A phenylalanine set between a valine and a pair of glycines, in a surface loop, was the most distinctive residue of this site on holo-[acyl-carrier-protein] synthase from Myxococcia. Nearby lay a hydrophobic patch and an arginine-rich helix. The binder was a helical miniprotein of 87 residues. All structures and binding effects described here were computed, and however reasonable they look, none was measured.

Target sequence: MRGIGTDIVDVRRLSRSMRRQASFVEMVFSENERRFCDAQPRPDRHYAARFAAKEAFLKALGMGVFGGVALREIEVVREPGGASLLRLGPTAAAALRQAGGDHPLLSLSHQREMALAFVVVP

Starting binder: QDFDFDVSDKEGRKRIAKVLKRLNKEIEKNPDFADYYFAKLLFYIDNKKEVKAFIKIAKAEKLKPIIKIAEKILKLIEEDDEEDEDD

Predicted structure:
């Protein structure tokens, strides 16, 4: 096991960031993530969960908040059965290999105005 | 967790300076990441007092890219607060 990361995101704080900078969503989230979140009744909750997942992944690798990986490359994908997975772009995948990790495991949760992500890198 | 800053404390300001220097190096290595780091800073620095402190530290360290980012964030926060006053 290479690491464990967790992150908690205040949905209201993320919503403010998205409001304050129109391009924030494009900077942080993949096109697939945006399509999924925008289709939900409460898009901001789903955006917050995905932001938490990206941060939790970086923490699991020990890279800290300002690691050299673009957040949109750390993509949350929803499986047909409702489970969520991480799919990694080239830079994120290279960081995982350099850390000696295996495919990450993801668990998401949220309640009211807080979203939580938990990532294990075997 | 990693971004617990106390701008009122000398040790807190030293930690901020170290973070900003590292961030500046990352931007110099990968200029395309400037927008990404702008987005992260915008999320984590949520009020005028904190962003003004970051600007002061960035200026003292002469980190021009960071100064530009922080000044942009300050303007966005100020514009958001002024919209509430117009209602």
């Amino acid at each position: 096991m290479r690491g464990i990361g967790t992150d908690i995101v205040d949905v209201r704080r993320l919503s403010r960031s998205m409001r304050r900078q129109a391009s924030f969503v494009e900077m942080v989230f993949s096109e697939n993530e945006r399509r999924f979140c925008d289709a939900q009744p409460r898009p901001d909750r789903h955006y917050a969960a995905r932001f938490a997942a990206k941060e939790a992944f970086l923490k699991a690798l020990g890279m800290g908040v300002f690691g050299g990986v673009a957040l949109r490359e750390i993509e949350v994908v929803r499986e047909p059965g409702g489970a969520s997975l991480l799919r990694l772009g080239p830079t994120a995948a290279a960081a995982l290999r350099q850390a000696g990790g295996d495919h990450p495991l993801l668990s998401l949760s949220h309640q009211r105005e807080m979203a939580l992500a938990f990532v294990v890198v075997p | 967790q990693d971004f617990d800053f106390d701008v009122s404390d000398k040790e807190g300001r030293k930690r901020i300076a170290k973070v900003l220097k590292r961030l500046n190096k990352e931007i110099e290595k990968n200029p395309d990441f400037a927008d990404y780091y702008f987005a992260k800073l915008l999320f984590y620095i949520d009020n005028k007092k904190e962003v003004k402190a970051f600007i002061k530290i960035a200026k003292a360290e002469k980190l021009k890219p960071i100064i530009k980012i922080a000044e942009k964030i300050l303007k966005l926060i100020e514009e958001d607060d002024e919209e509430d006053e117009d209602d």

The binder's second helix supplied most of the starting contacts, running from the target's Ala70 and Met27 to its Arg13. The first helix leaned on the target's Phe66, and the fourth met its Arg19 and Arg20. Each mutant was made from the current lead, the best design up to that point, and compared with it.

## Position 5

F5E was predicted to bind more weakly than the starting design. The binder's Phe5, in the N-terminal loop, had no stable contact with the target, and the mutant could not be placed reliably. The contacts offered no explanation, and Phe5 was kept.

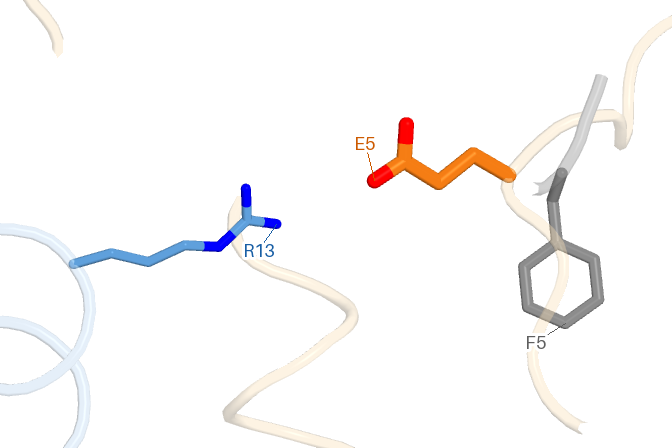
F5E near the target's Arg13, with the old side chain in gray, the new one in orange and target residues in blue. Each close-up shows one of several predicted models, with close polar atoms joined by dashes; the description keeps to bonds found in a majority of the models.

## Position 43

With F43E, predicted affinity decreased. The binder's Phe43, on helix 2, had nestled among the target's Val9, Arg13, Leu14 and Phe51, whereas the mutant gave no trustworthy arrangement. A carboxylate is costly to strip of water, and probably could not substitute for a ring in this largely nonpolar pocket.

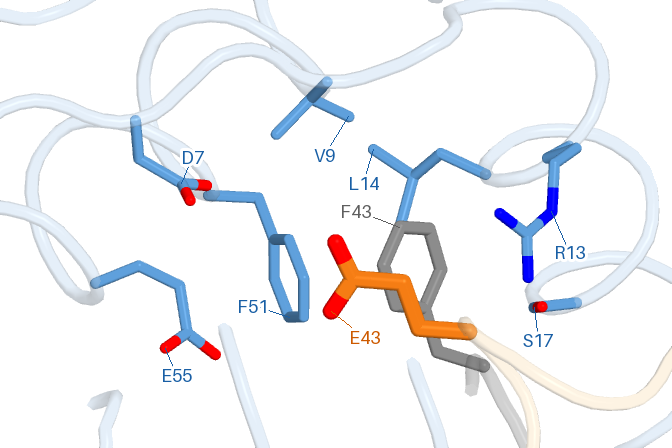
F43E with the target's Val9, Arg13, Leu14, Phe51 and Glu55.

## Position 46

D46Y came out behind in the prediction. In the loop after helix 2, the binder's Asp46 had formed salt bridges with the target's Arg13 and Arg16. The tyrosine mutant's placement was uncertain, but losing a negative charge beside these arginines was a likely cause.

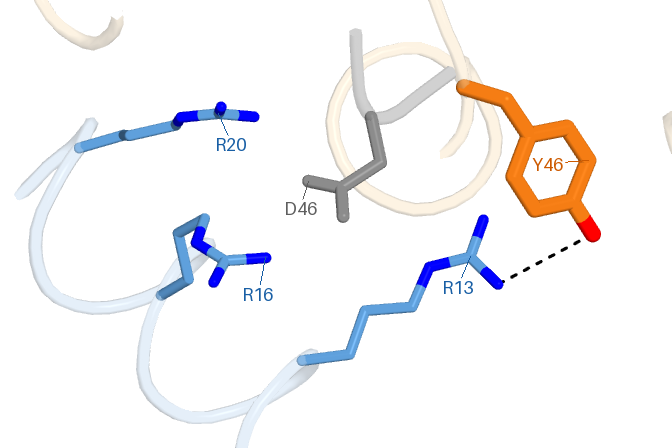
D46Y with the target's Arg13, Arg16 and Arg20.

## Positions 44 and 76

Y44F+L76F was inferior by the computed score. The binder's Tyr44, on helix 2, had grazed the target's Arg13, Phe51, Glu55 and Val65, while Leu76, on helix 4, lightly met its Arg20 and Gln21. No dependable model emerged, so the lost hydroxyl and the added bulk could not be judged separately.

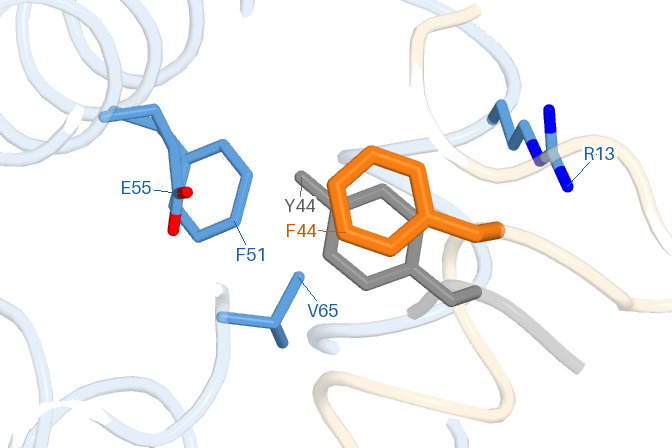
Y44F with the target's Arg13, Phe51, Glu55 and Val65.

## Positions 26 and 40

E26F+K40E left predicted affinity essentially unchanged and was not adopted. The binder's Lys40, on helix 2, had paired with the target's Glu55, rested on its Val65 and hydrogen-bonded to that residue's backbone. Glu40 brought a like charge close to Glu55 but lay against Val65, Phe66 and Leu71. On helix 1, Phe26 settled on the target's Gly68, where Glu26 had only brushed Phe66. Either the salt bridge was worth little or the new packing offset its loss.

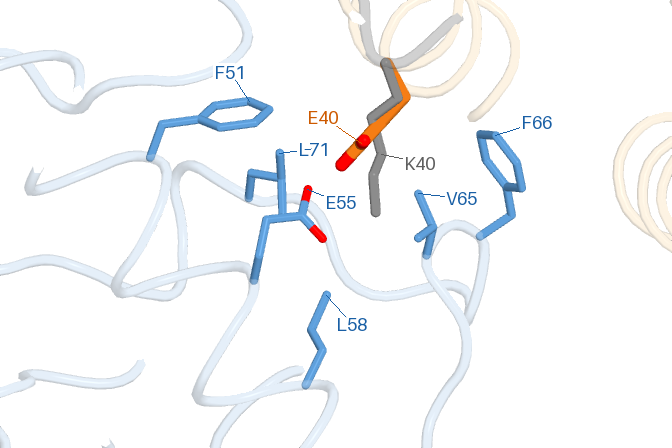
K40E with the target's Glu55, Val65, Phe66 and Leu71.

## Position 1

Q1E made no appreciable difference to the prediction. The binder's terminal Gln1 had no lasting target contact, and the mutant's binding geometry was unresolved. The result gave no reason to keep the extra charge.

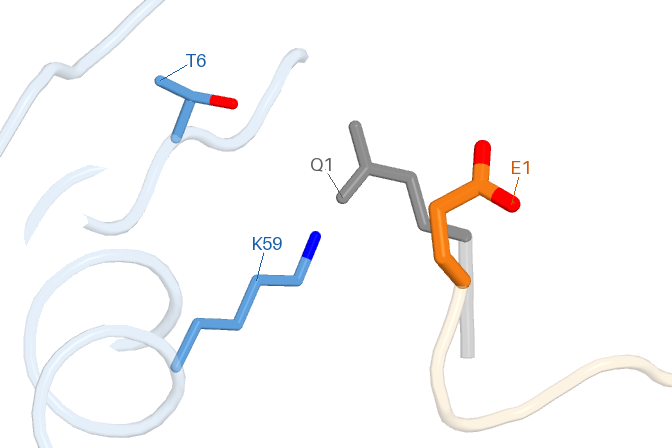
Q1E near the target's Thr6 and Lys59.

## Position 40

K40I was predicted to bind more tightly and became the current lead. The binder gave up Lys40's salt bridge to Glu55 and its hydrogen bond to Val65, and Ile40 fitted against the target's Val65, Phe66 and Leu71. Glutamate had reached the same residues, but isoleucine did so without bringing a charge into nonpolar surroundings, which probably explained the gain. The target's Glu55 also found a new hydrogen-bond partner in the binder's Tyr44.

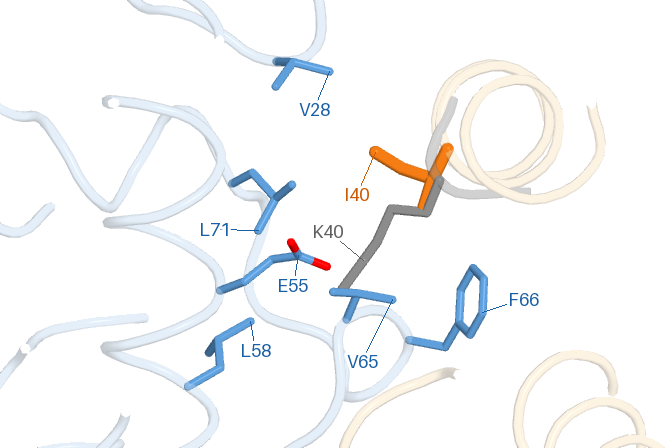
K40I with the target's Glu55, Val65, Phe66 and Leu71.

## Position 3

F3L came out level with the current lead in the prediction. In the binder's N-terminal loop, leucine touched the target's Phe66 as phenylalanine had, although the binder's Leu41 lost its contact there. An aromatic ring seemed unnecessary, but Phe3 stayed.

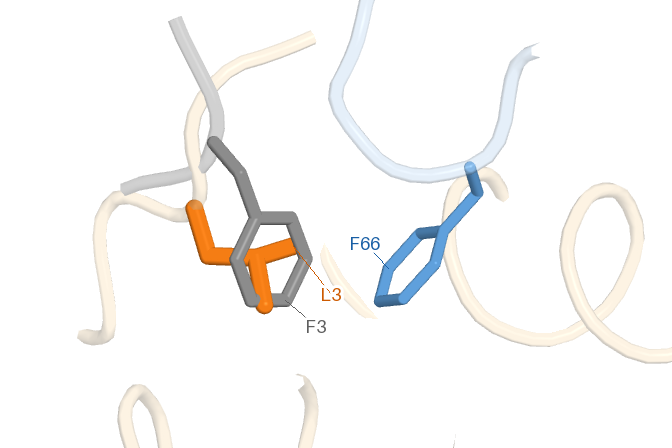
F3L beside the target's Phe66.

## Positions 26 and 36

Predicted affinity increased with E26T+Y36N, and both replacements were carried forward. On helix 2, Asn36 preserved Tyr36's contact with the target's Ala70 and its hydrogen bond to the Leu71 backbone, while relinquishing Met27. The binder's Phe38 and Ala39 now met Met27 instead, and its Phe33 reached Val69. Thr26 only skimmed the target's Gly68. The smaller residue at 36 may have let the helix settle better, though neither replacement was tested alone.

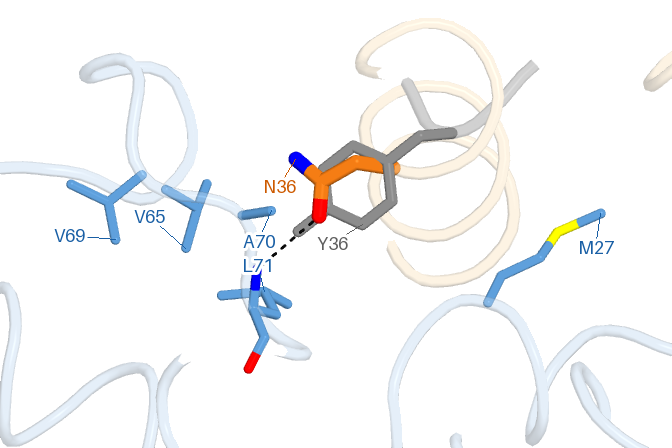
Y36N with the target's Met27, Val69, Ala70 and Leu71.

## Positions 49 and 84

K49D+D84Q came out ahead in the prediction and took over as the current lead. The binder's position 49, on helix 3, had no persistent target contact before or after, and Gln84, on helix 4, gained just a glancing one with the target's Arg19. Elsewhere, the binder's Leu42 gained packing on Arg20 and its Phe43 a backbone hydrogen bond to Arg16, but salt bridges to the target's Lys59 and Arg20 and a hydrogen bond to its Phe66 disappeared. These exchanges did not clearly explain the gain. A more negative binder might have suited the arginine-rich surface.

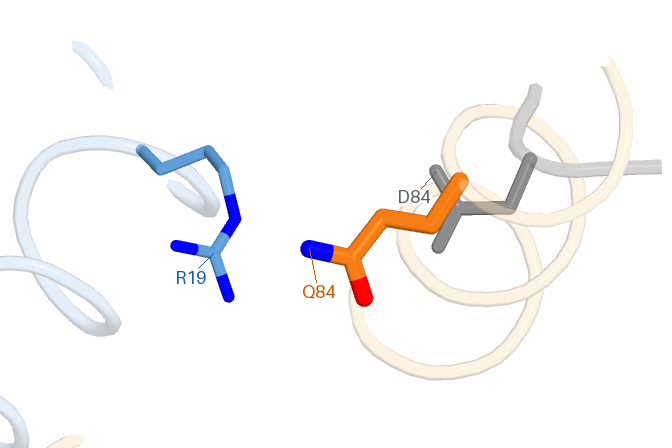
D84Q beside the target's Arg19.

## Position 37

Y37H was predicted to bind far more weakly. On helix 2, histidine still touched the target's Phe66, as Tyr37 had. The binder's Phe43, however, lost its backbone hydrogen bonds to the target's Arg13 and Arg16, even as Asp46 gained a salt bridge to Arg20. The smaller, more polar ring may have supported Phe66 poorly and shifted the helix, though the contacts hardly accounted for so large a drop.

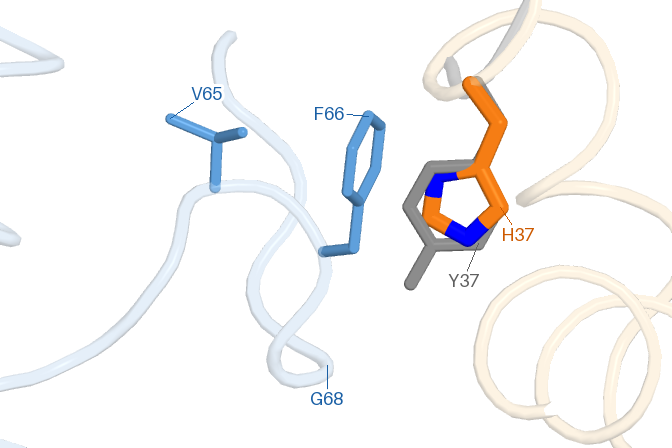
Y37H with the target's Val65, Phe66 and Gly68.

## Positions 3 and 80

F3Y+D80Q fell behind the current lead in the prediction. The binder's Phe3 by now had no regular target contact, whereas Tyr3 lay on the target's Val65 and hydrogen-bonded to its backbone. On helix 4, Gln80 still rested on the target's Arg20 but traded Asp80's salt bridges with Arg19 and Arg20 for a hydrogen bond to the latter. The lost charge was a plausible cause, although the pairing left that unproven.

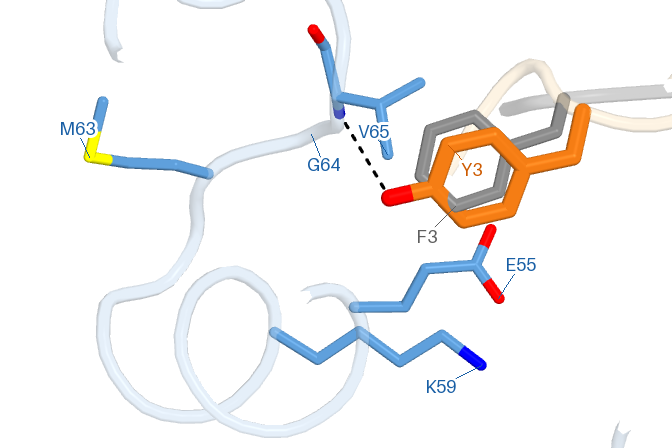
F3Y with the target's Lys59, Gly64 and Val65.

## Position 19

Predicted affinity held steady with V19A, which was not retained. The binder's Val19, on helix 1, had leaned on the target's Phe66, and alanine scarcely reached it. New hydrogen bonds from the binder's Thr26 and Tyr37 to the target loop, and a salt bridge from its Asp35 to Arg72, may have compensated.

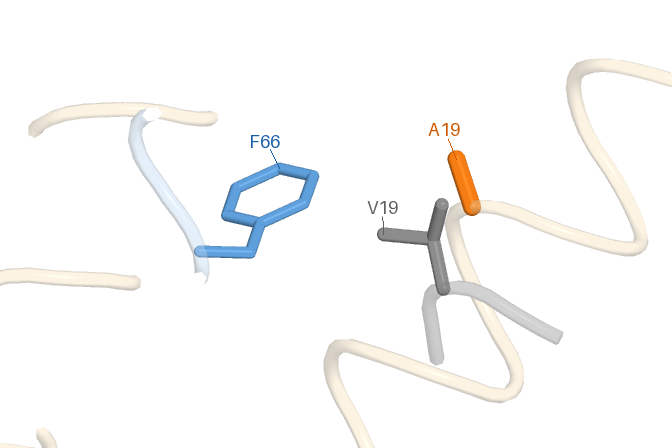
V19A beside the target's Phe66.

## Positions 3 and 22

F3L+R22Q was equivalent to the current lead by the computed score. Leu3 gained contact with the target's Val65 and Phe66, while on helix 1 Gln22 lost the hydrogen bond that Arg22 had made to the Phe66 backbone. The binder's Thr26 bonded there instead, suggesting that this edge of the interface could exchange partners cheaply. Neither replacement was kept.

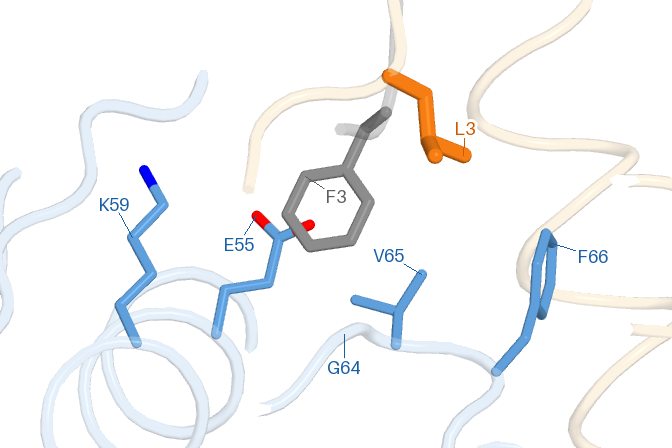
F3L with the target's Gly64, Val65 and Phe66.

## Positions 19 and 26

V19L+T26S was predicted to bind about as tightly as the current lead, which stood. Leu19 met the target's Phe66 just as valine had, and neither threonine nor serine at the binder's position 26 held a contact. Together with the alanine mutant, this suggested that position 19 tolerated a range of nonpolar sizes.

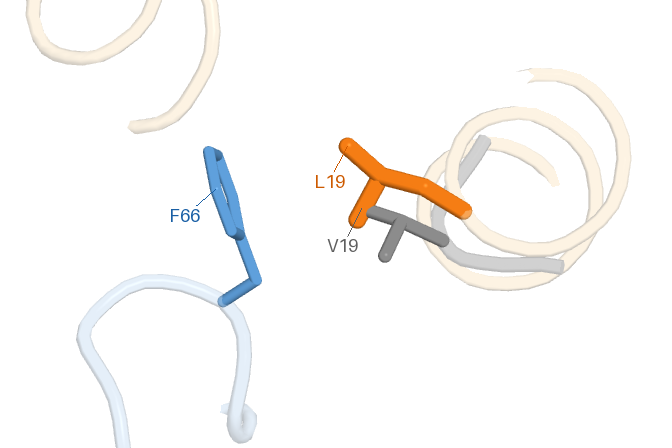
V19L beside the target's Phe66.

## Position 33

F33L brought no real change in predicted affinity and was set aside. The binder's Phe33, on helix 2, had covered the target's Gly68, Val69 and Ala70. Leucine missed Val69, while the binder's Tyr37 gained hydrogen bonds to the Phe66 and Gly68 backbone. This stretch of loop apparently did not require a ring.

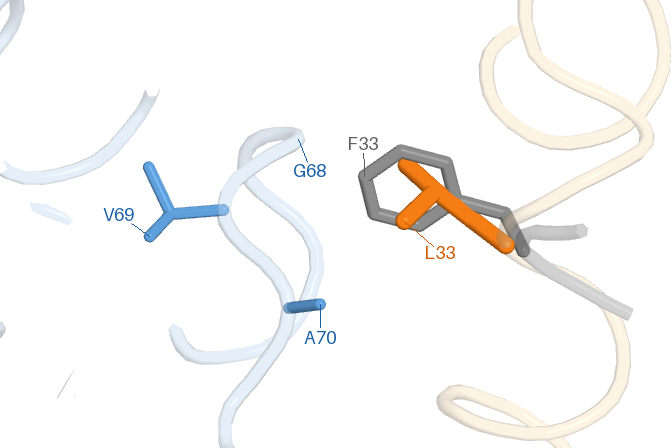
F33L with the target's Gly68, Val69 and Ala70.

## Positions 23 and 42

Predicted affinity decreased sharply with L23F+L42I. On helix 1, Phe23 touched the target's Phe66 as Leu23 had. On helix 2, Ile42 kept Leu42's contacts with the target's Arg20 and Gln21 and added Ser17. New hydrogen bonds appeared too, so the contacts did not explain the loss. A bulky ring or a β-branched residue could have strained the binder's helical packing, but the two were not separated.

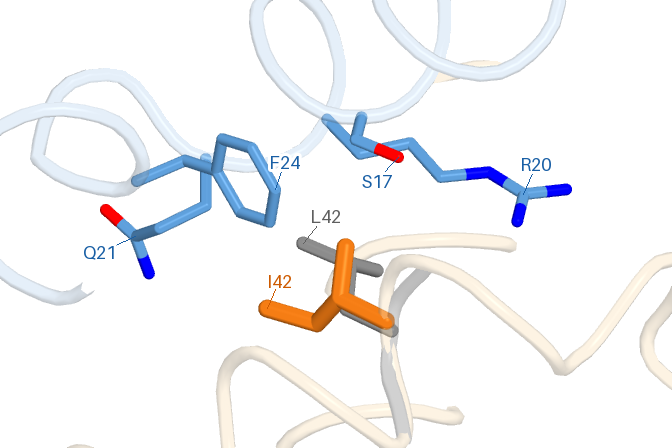
L42I with the target's Ser17, Arg20, Gln21 and Phe24.

## Position 77

I77V tied with the current lead in the prediction, and isoleucine remained. Both side chains, on the binder's helix 4, lay against the target's Arg20. Valine seemed long enough to provide the nonpolar contact that an arginine's aliphatic stem can accept.

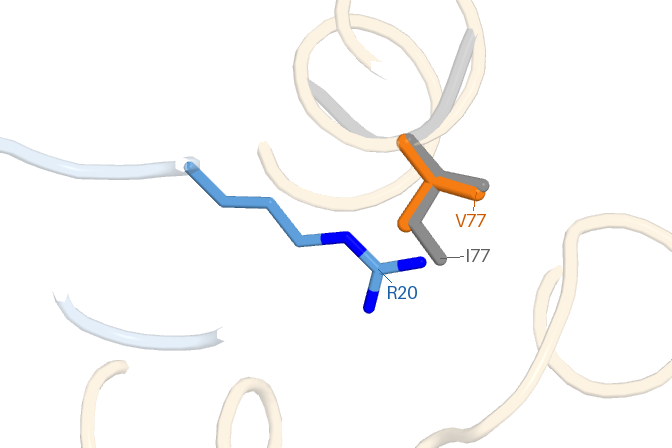
I77V beside the target's Arg20.

## Position 33 with methionine

For F33M, predicted binding was much the same as before, and Phe33 was retained. Like leucine, methionine covered the target's Gly68 and Ala70 but not Val69, and the binder's Tyr37 again bonded to the loop backbone. Either aliphatic side chain appeared adequate here.

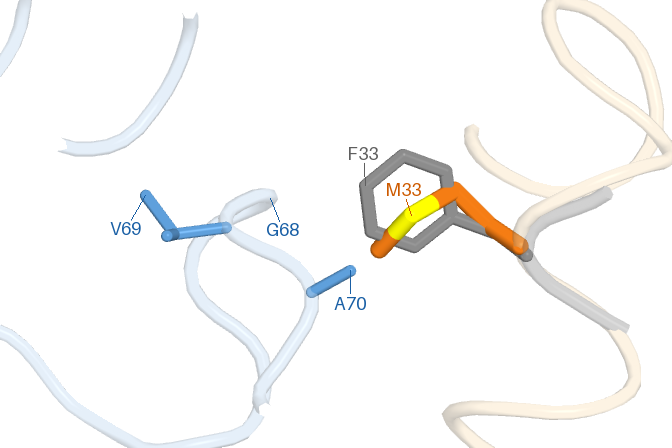
F33M with the target's Gly68, Val69 and Ala70.

## The resulting design

The best design carried E26T+Y36N+K40I+K49D+D84Q. It was predicted to bind far more tightly than the starting binder, and its interface was modelled with confidence.

Final binder: QDFDFDVSDKEGRKRIAKVLKRLNKTIEKNPDFADNYFAILLFYIDNKDEVKAFIKIAKAEKLKPIIKIAEKILKLIEEDDEEQEDD

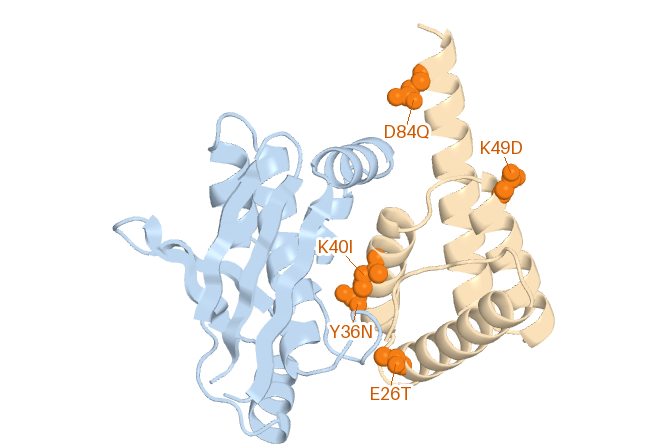
The whole final complex, with the target in pale blue, the binder in pale orange and side chains that differ from the start as orange spheres.

## What the predictions favored

The predictions favored a binder whose second helix carried the interface: Phe43 in the pocket formed by the target's Val9, Arg13, Leu14, Phe24 and Phe51, Ile40 against its Val65, Phe66 and Leu71, and Tyr37 on its Phe66. Position 40 did best with a nonpolar side chain, even at the price of a salt bridge. Acidic residues suited the target's arginines, with Asp46 facing Arg13 and Arg16 and, less certainly, Asp80 facing Arg19 and Arg20. Thr26 with Asn36, and Asp49 with Gln84, were favored as pairs.

The binder's positions 3, 19, 33 and 77 accepted other nonpolar residues without predicted gain. The replacements to avoid were above all Y37H and L23F+L42I, followed by F43E, D46Y, F5E, Y44F+L76F and F3Y+D80Q. Overall, the models favored nonpolar side chains on the target's hydrophobic surfaces and carboxylates beside its arginines.